# Designing a minibinder for a heme-binding protein

The surface in question, on a heme-binding protein, combines a nonpolar patch rich in leucine, glycine and proline, a polar stretch, and several charged side chains. A 72-residue minibinder covers it, mainly with its first helix.

Target sequence: MGGLDLSTAERLVEAAVAHARTLDVQISAAVVDAGGHLVAFARMDGAEVAGPTLAVDKAYTAVAQSTPTDELAVLCAPGGPLFGLQANGGGRYVIFGGGIPLRENGADGGRIVGGVGVSGAAVEDDTACARAAVAAFARSPTGVPLS

Starting binder sequence: SNEGLTPAERKAKRAQQEKWLPMLRRRLRRLTNRYGDMVESGEAPEADVQSTLGYVKIAQQAIADVLAAMAE

The predicted pose of the binder on its target:
Amino acid sequence: MGGLDLSTAERLVEAAVAHARTLDVQISAAVVDAGGHLVAFARMDGAEVAGPTLAVDKAYTAVAQSTPTDELAVLCAPGGPLFGLQANGGGRYVIFGGGIPLRENGADGGRIVGGVGVSGAAVEDDTACARAAVAAFARSPTGVPLS
Amino acid sequence: SNEGLTPAERKAKRAQQEKWLPMLRRRLRRLTNRYGDMVESGEAPEADVQSTLGYVKIAQQAIADVLAAMAE
């Protein structure tokens, strides 16, 4: 059964952290599976106290809502068509950037296999680190060679 | 309360609606695909299946509401 395994999730967390180092920021990074369950996590030394919770919840939100959390930021803003959505998550939904679904084939047509969440820096840097993890996933989505 | 929008306010509102609509349509497609994947696999908890279906319906309604507002 294809899907997200621990070794892949750890590699994605490492990719997010590596990118954070290139930006000279300290973040927390999390990868959840398709059910929203935490698989891998890292907190960089000096990362801010809210980062671990937010990183996990951004990854969870991206899977649960099938939507990058920076897109939710736009749609859920005051006056937006989905305003109030964050209240539906029992306190877990994070509606600002840094959370991205992991998809087979890397695009809108792919099945969700998990999610990546990053928090601790400016929202744009959090999102860039999450995108680095998504790019690492696209290059090698499993421990099994693509054919 | 009665609303009167200036021409500038109507233009700004239309620009927001035009920005939202493709995002909502993309979200609807993604949620619909997610729901279909869950049904096909049969492995997702029933609560997650029903929650996803609920968000499909919310996205459909949000699109309908935006389109109706744009037709005014």

All structures and outcomes here come from computation, with no affinity actually measured. Each mutant is made from, and compared with, the current lead, the best design so far. Edits always refer to the binder.

## The nonpolar patch

Q: What does L24M do in the binder's first helix?

A: The predicted effect is neutral, so the starting design stays. L24 rests against target L75, P81 and L82, while methionine keeps only P81. Binder L31 gains packing on target Q65 and S66, which may offset the loss.

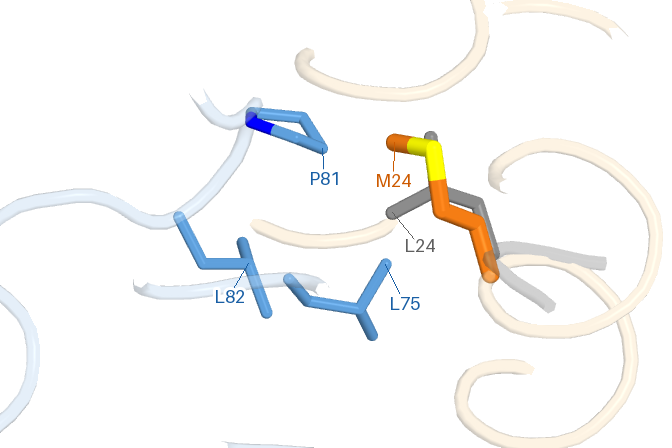
L24M is shown by target L75, P81 and L82, with the old side chain gray, the new one orange and target residues blue. Dashes in these pictures mark polar contacts in a single prediction; the text goes by what most predictions agree on, which may be fewer bonds.

Q: What about K19V/L24M, both in the first helix?

A: This mutant comes out ahead in the prediction and becomes the current lead. K19 only grazes target V74, and valine makes no lasting contact; M24 lies against target L75 and P81. Since L24M alone is neutral, K19V seems to matter, by itself or in combination, though its contacts do not show why.

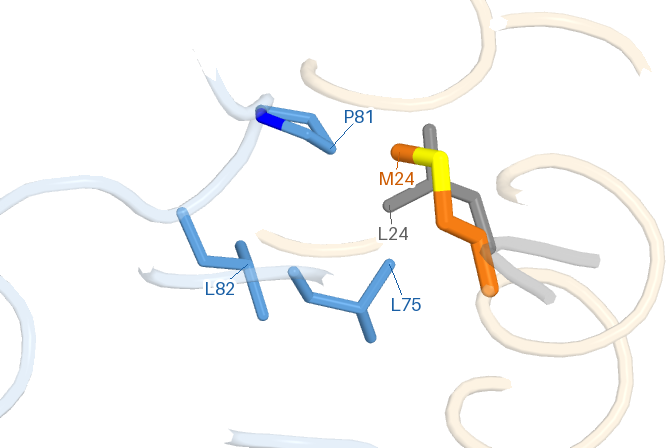
L24M is shown with target L75, P81 and L82.

## The charged edge and the second helix

Q: How does R29Y, further along the first helix, fare?

A: It is computed to be unfavorable. R29 forms a salt bridge with target D108, whereas tyrosine leans on target G109, and binder R26 loses its bridge to target E71. The bulky ring may sit poorly against this loop and disturb its neighbors.

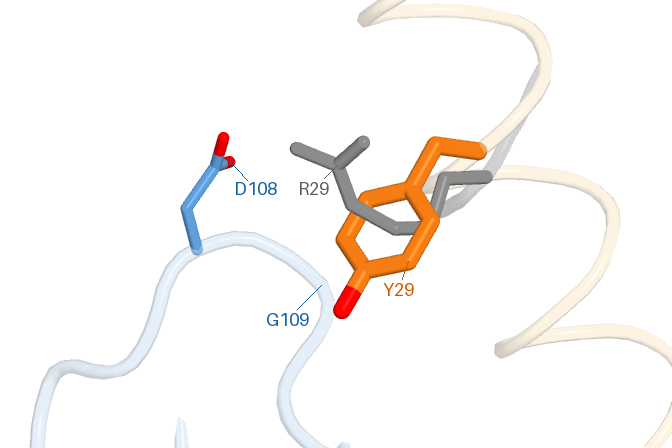
R29Y is shown with target D108 and G109.

Q: What follows from V66P in the second helix?

A: Predicted affinity is lower. Valine just brushes target P81, and proline has no stable contact. Binder W20 also loses its packing on target G79 and G80. Proline cannot donate a backbone hydrogen bond, so it may distort the helix and shift nearby side chains.

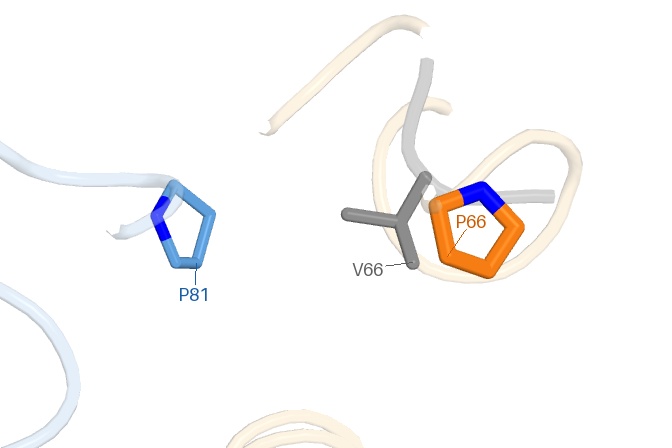
V66P is shown with target P81.

## The middle of the first helix

Q: What is the effect of R27Q?

A: The predicted effect is negative. Glutamine retains the arginine's hydrogen bond to target Q65 but gives up its packing on target T67 and L82. The site appears to need a side chain large enough to cover those residues.

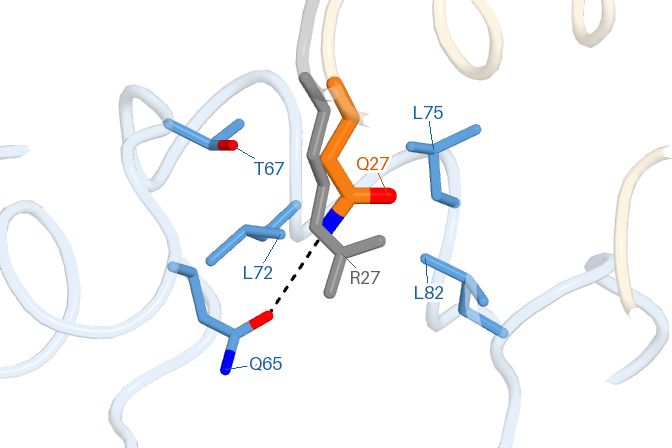
R27Q is shown with target Q65, T67, L72, L75 and L82.

Q: And R27Y at the same position?

A: It is expected to enhance affinity and joins the current lead. Tyrosine preserves the hydrogen bond to target Q65 and the packing on T67 and L82, and adds packing on Q65 and L72. A nonpolar ring with a polar tip plausibly suits a site where leucines meet polar residues.

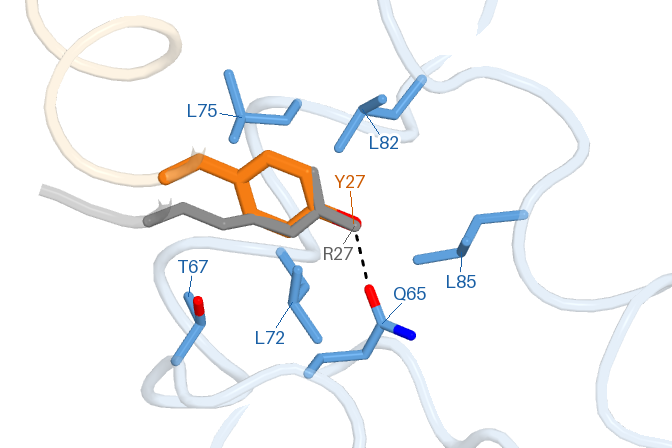
R27Y is shown with target Q65, T67, L72, L75, L82 and L85.

## The second helix

Q: What does V66L do?

A: Predicted affinity is higher, and the edit is carried forward. Leucine makes no persistent target contact, where valine grazes target P81. Elsewhere, binder W20 and E43 gain hydrogen bonds to the backbone of target V74 and M1, respectively. The benefit may be indirect, since leucine favors a helix more than valine and far more than proline.

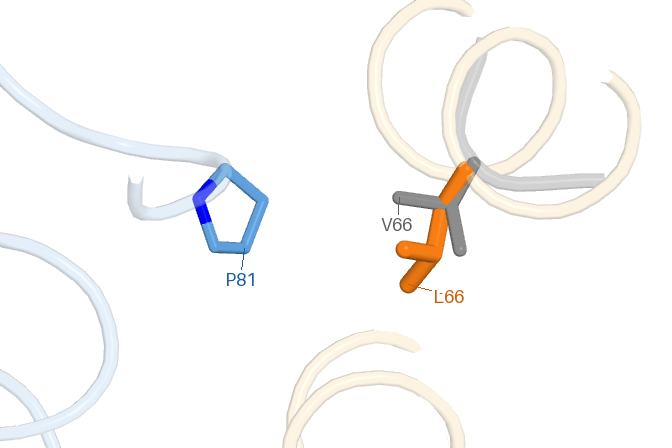
V66L is shown with target P81.

## The charged residues and the binder's loop

Q: How does R30Y in the first helix compare?

A: It falls far behind in the prediction, and no reliable bound arrangement emerges. R30 lies against target S66 and forms salt bridges with target E71 and D108, despite the like charge of target R103 nearby. Tyrosine cannot pair with these acids and may be too bulky, so R30 looks like an anchor.

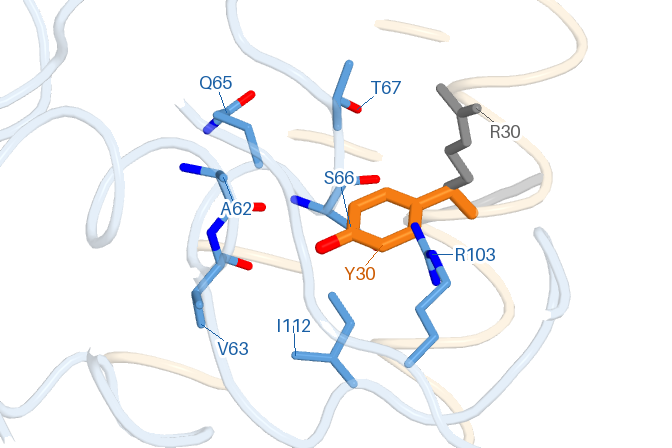
R30Y, laid onto the earlier design's pose, is shown with target A62, V63, Q65, S66, T67, R103 and I112.

Q: What happens with D37Q, late in the first helix?

A: Predicted affinity is about the same, and the current lead stands. D37 packs against target R111 and forms a salt bridge with it. Glutamine keeps the packing and trades the bridge for a hydrogen bond to the backbone of target G109, apparently an even exchange.

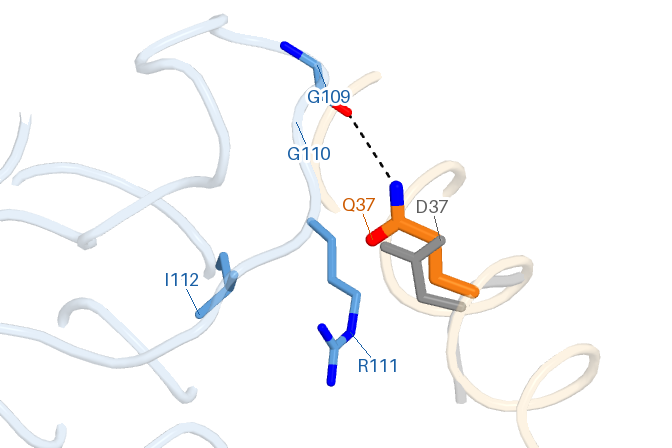
D37Q is shown with target G109, G110, R111 and I112.

Q: What does R29K change?

A: The predicted effect is neutral, and the edit is not kept. Lysine stays positive but loses the salt bridge with target D108 and finds no other steady partner. That bridge therefore seems dispensable, and its loss is unlikely to explain the R29Y result alone.

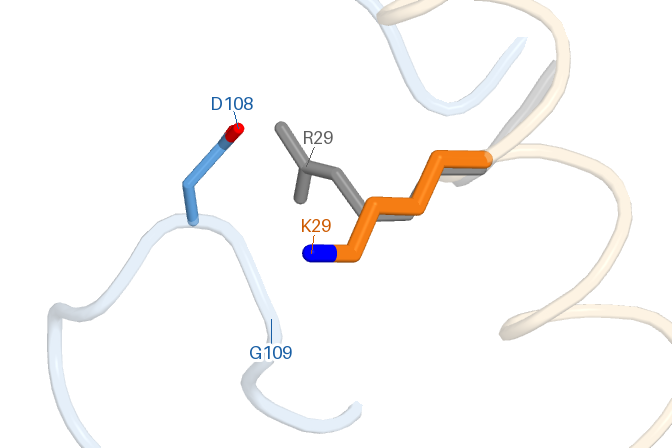
R29K is shown with target D108 and G109.

Q: How does E43Q, in the loop between the binder's helices, fare?

A: It comes out level in the prediction, leaving the current lead in place. E43 rests on target M1 and hydrogen-bonds to its backbone, while glutamine hardly reaches it. A chain terminus is often mobile, which may explain why this contact matters little.

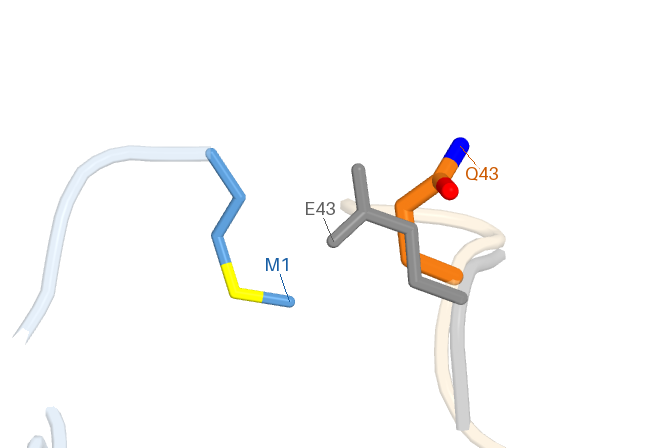
E43Q is shown with target M1.

## The polar stretch

Q: What is the result of R34H in the first helix?

A: Little change in affinity is expected, so arginine stays. Binder R34 hydrogen-bonds to the backbone of target A34 and V63 and lies against V63 and S66. Histidine loses those bonds but packs on target S66 and I112, which may compensate.

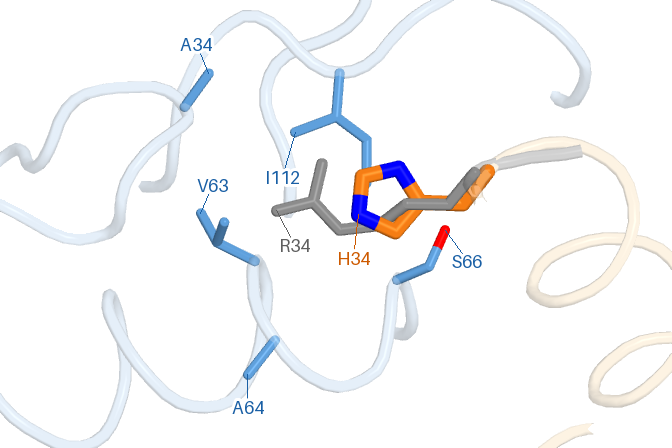
R34H is shown with target A34, V63, A64, S66 and I112.

Q: What about L31D, one turn earlier?

A: It is computed to be strongly unfavorable. L31 sits against target Q65, whereas aspartate scarcely meets Q65 or S66, and binder A62 loses contact with target P81. Replacing nonpolar packing with a short, charged group that has no partner is probably costly.

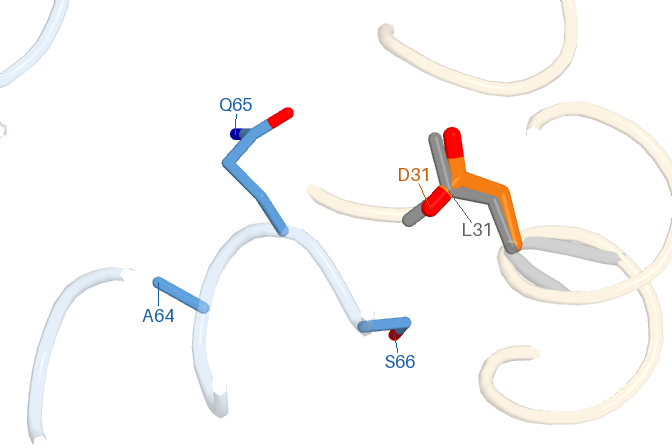
L31D is shown with target A64, Q65 and S66.

## Around the rim of the interface

Q: What does R29A/A44S do, in the first helix and the binder's loop?

A: The predicted effect is neutral, and neither edit is kept. A29 gives up the salt bridge with target D108, and binder position 44 has no regular target contact before or after. Like R29K, this suggests the bridge is optional, although the paired edits cannot be separated.

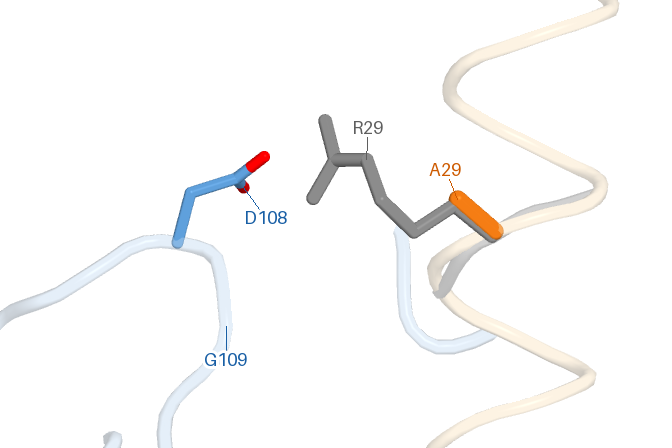
R29A is shown with target D108 and G109.

Q: How does W20Y/R26N, both in the first helix, compare?

A: The pair is expected to reduce affinity. Tyrosine still covers target G80 and P81 but loses the tryptophan's packing on G79 and its hydrogen bond to the V74 backbone. N26 loses the salt bridge with target E71, and binder Y27 slips off target L72 and L75. Either edit, or both, could be responsible.

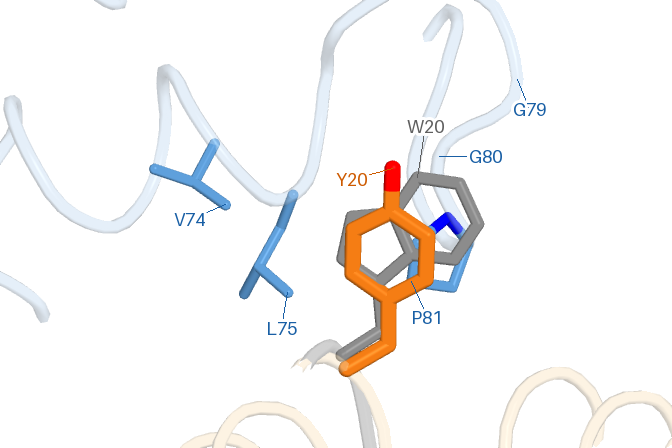
W20Y is shown with target V74, L75, G79, G80 and P81.

## The polar stretch and the charged edge

Q: What does L31Q do?

A: It comes out behind in the prediction. Glutamine replaces leucine's packing on target Q65 with a hydrogen bond to that residue's backbone, and binder R34 loses its bond to target A34. Together with the larger setback from L31D, this suggests the position prefers nonpolar bulk, even facing a polar residue.

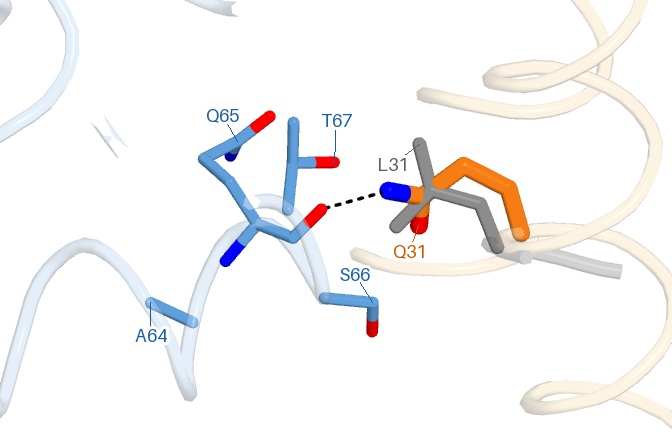
L31Q is shown with target A64, Q65, S66 and T67.

Q: What is the effect of D37W?

A: Predicted affinity is essentially unchanged, and aspartate stays. Tryptophan still packs against target R111 but cannot form the salt bridge. As with D37Q, the position seems to tolerate losing its charge.

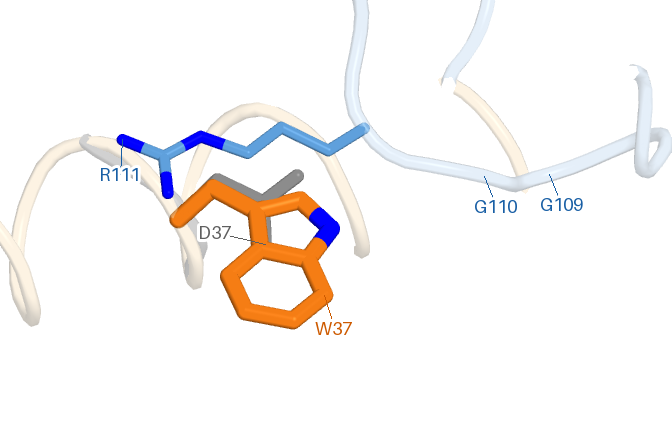
D37W is shown with target G109, G110 and R111.

## What this target wants

The best design overall carries K19V/L24M/R27Y/V66L. It comes out far ahead of the start in the prediction, with a confidently modelled interface.

Final binder sequence: SNEGLTPAERKAKRAQQEVWLPMMRRYLRRLTNRYGDMVESGEAPEADVQSTLGYVKIAQQAIADLLAAMAE

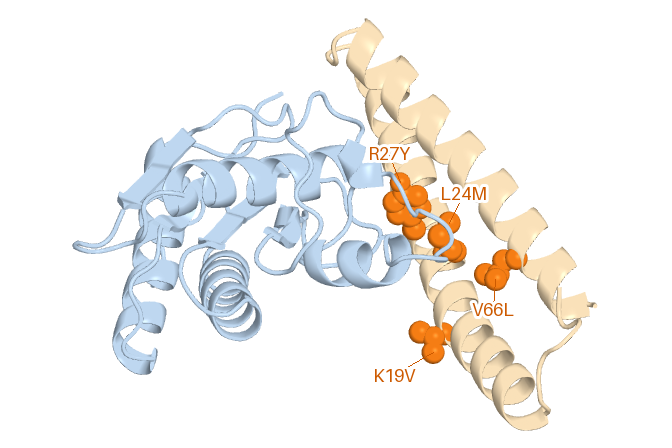
The whole final complex is shown, with the target pale blue, the binder pale orange and side chains that differ from the start as orange spheres.

The predictions favor a helix that lays large, mostly nonpolar side chains over the target's patch from L72 to L82, as binder W20, M23, M24 and Y27 do. Position 27 does best with a ring that covers the target's leucines while hydrogen-bonding to Q65. Position 30 favors arginine, bridging target E71 and D108, and position 31 favors leucine against target Q65. W20 and R26 are worth keeping, though they are only tested together.

Away from direct contact, the predictions favor leucine at binder position 66 and, alongside M24, valine at 19. Binder positions 34, 37 and 43 tolerate the substitutions tried, and 29 can do without its salt bridge. The modelled outcomes argue against glutamine at 27, tyrosine at 29 or 30, proline at 66, and a polar or especially an acidic side chain at 31.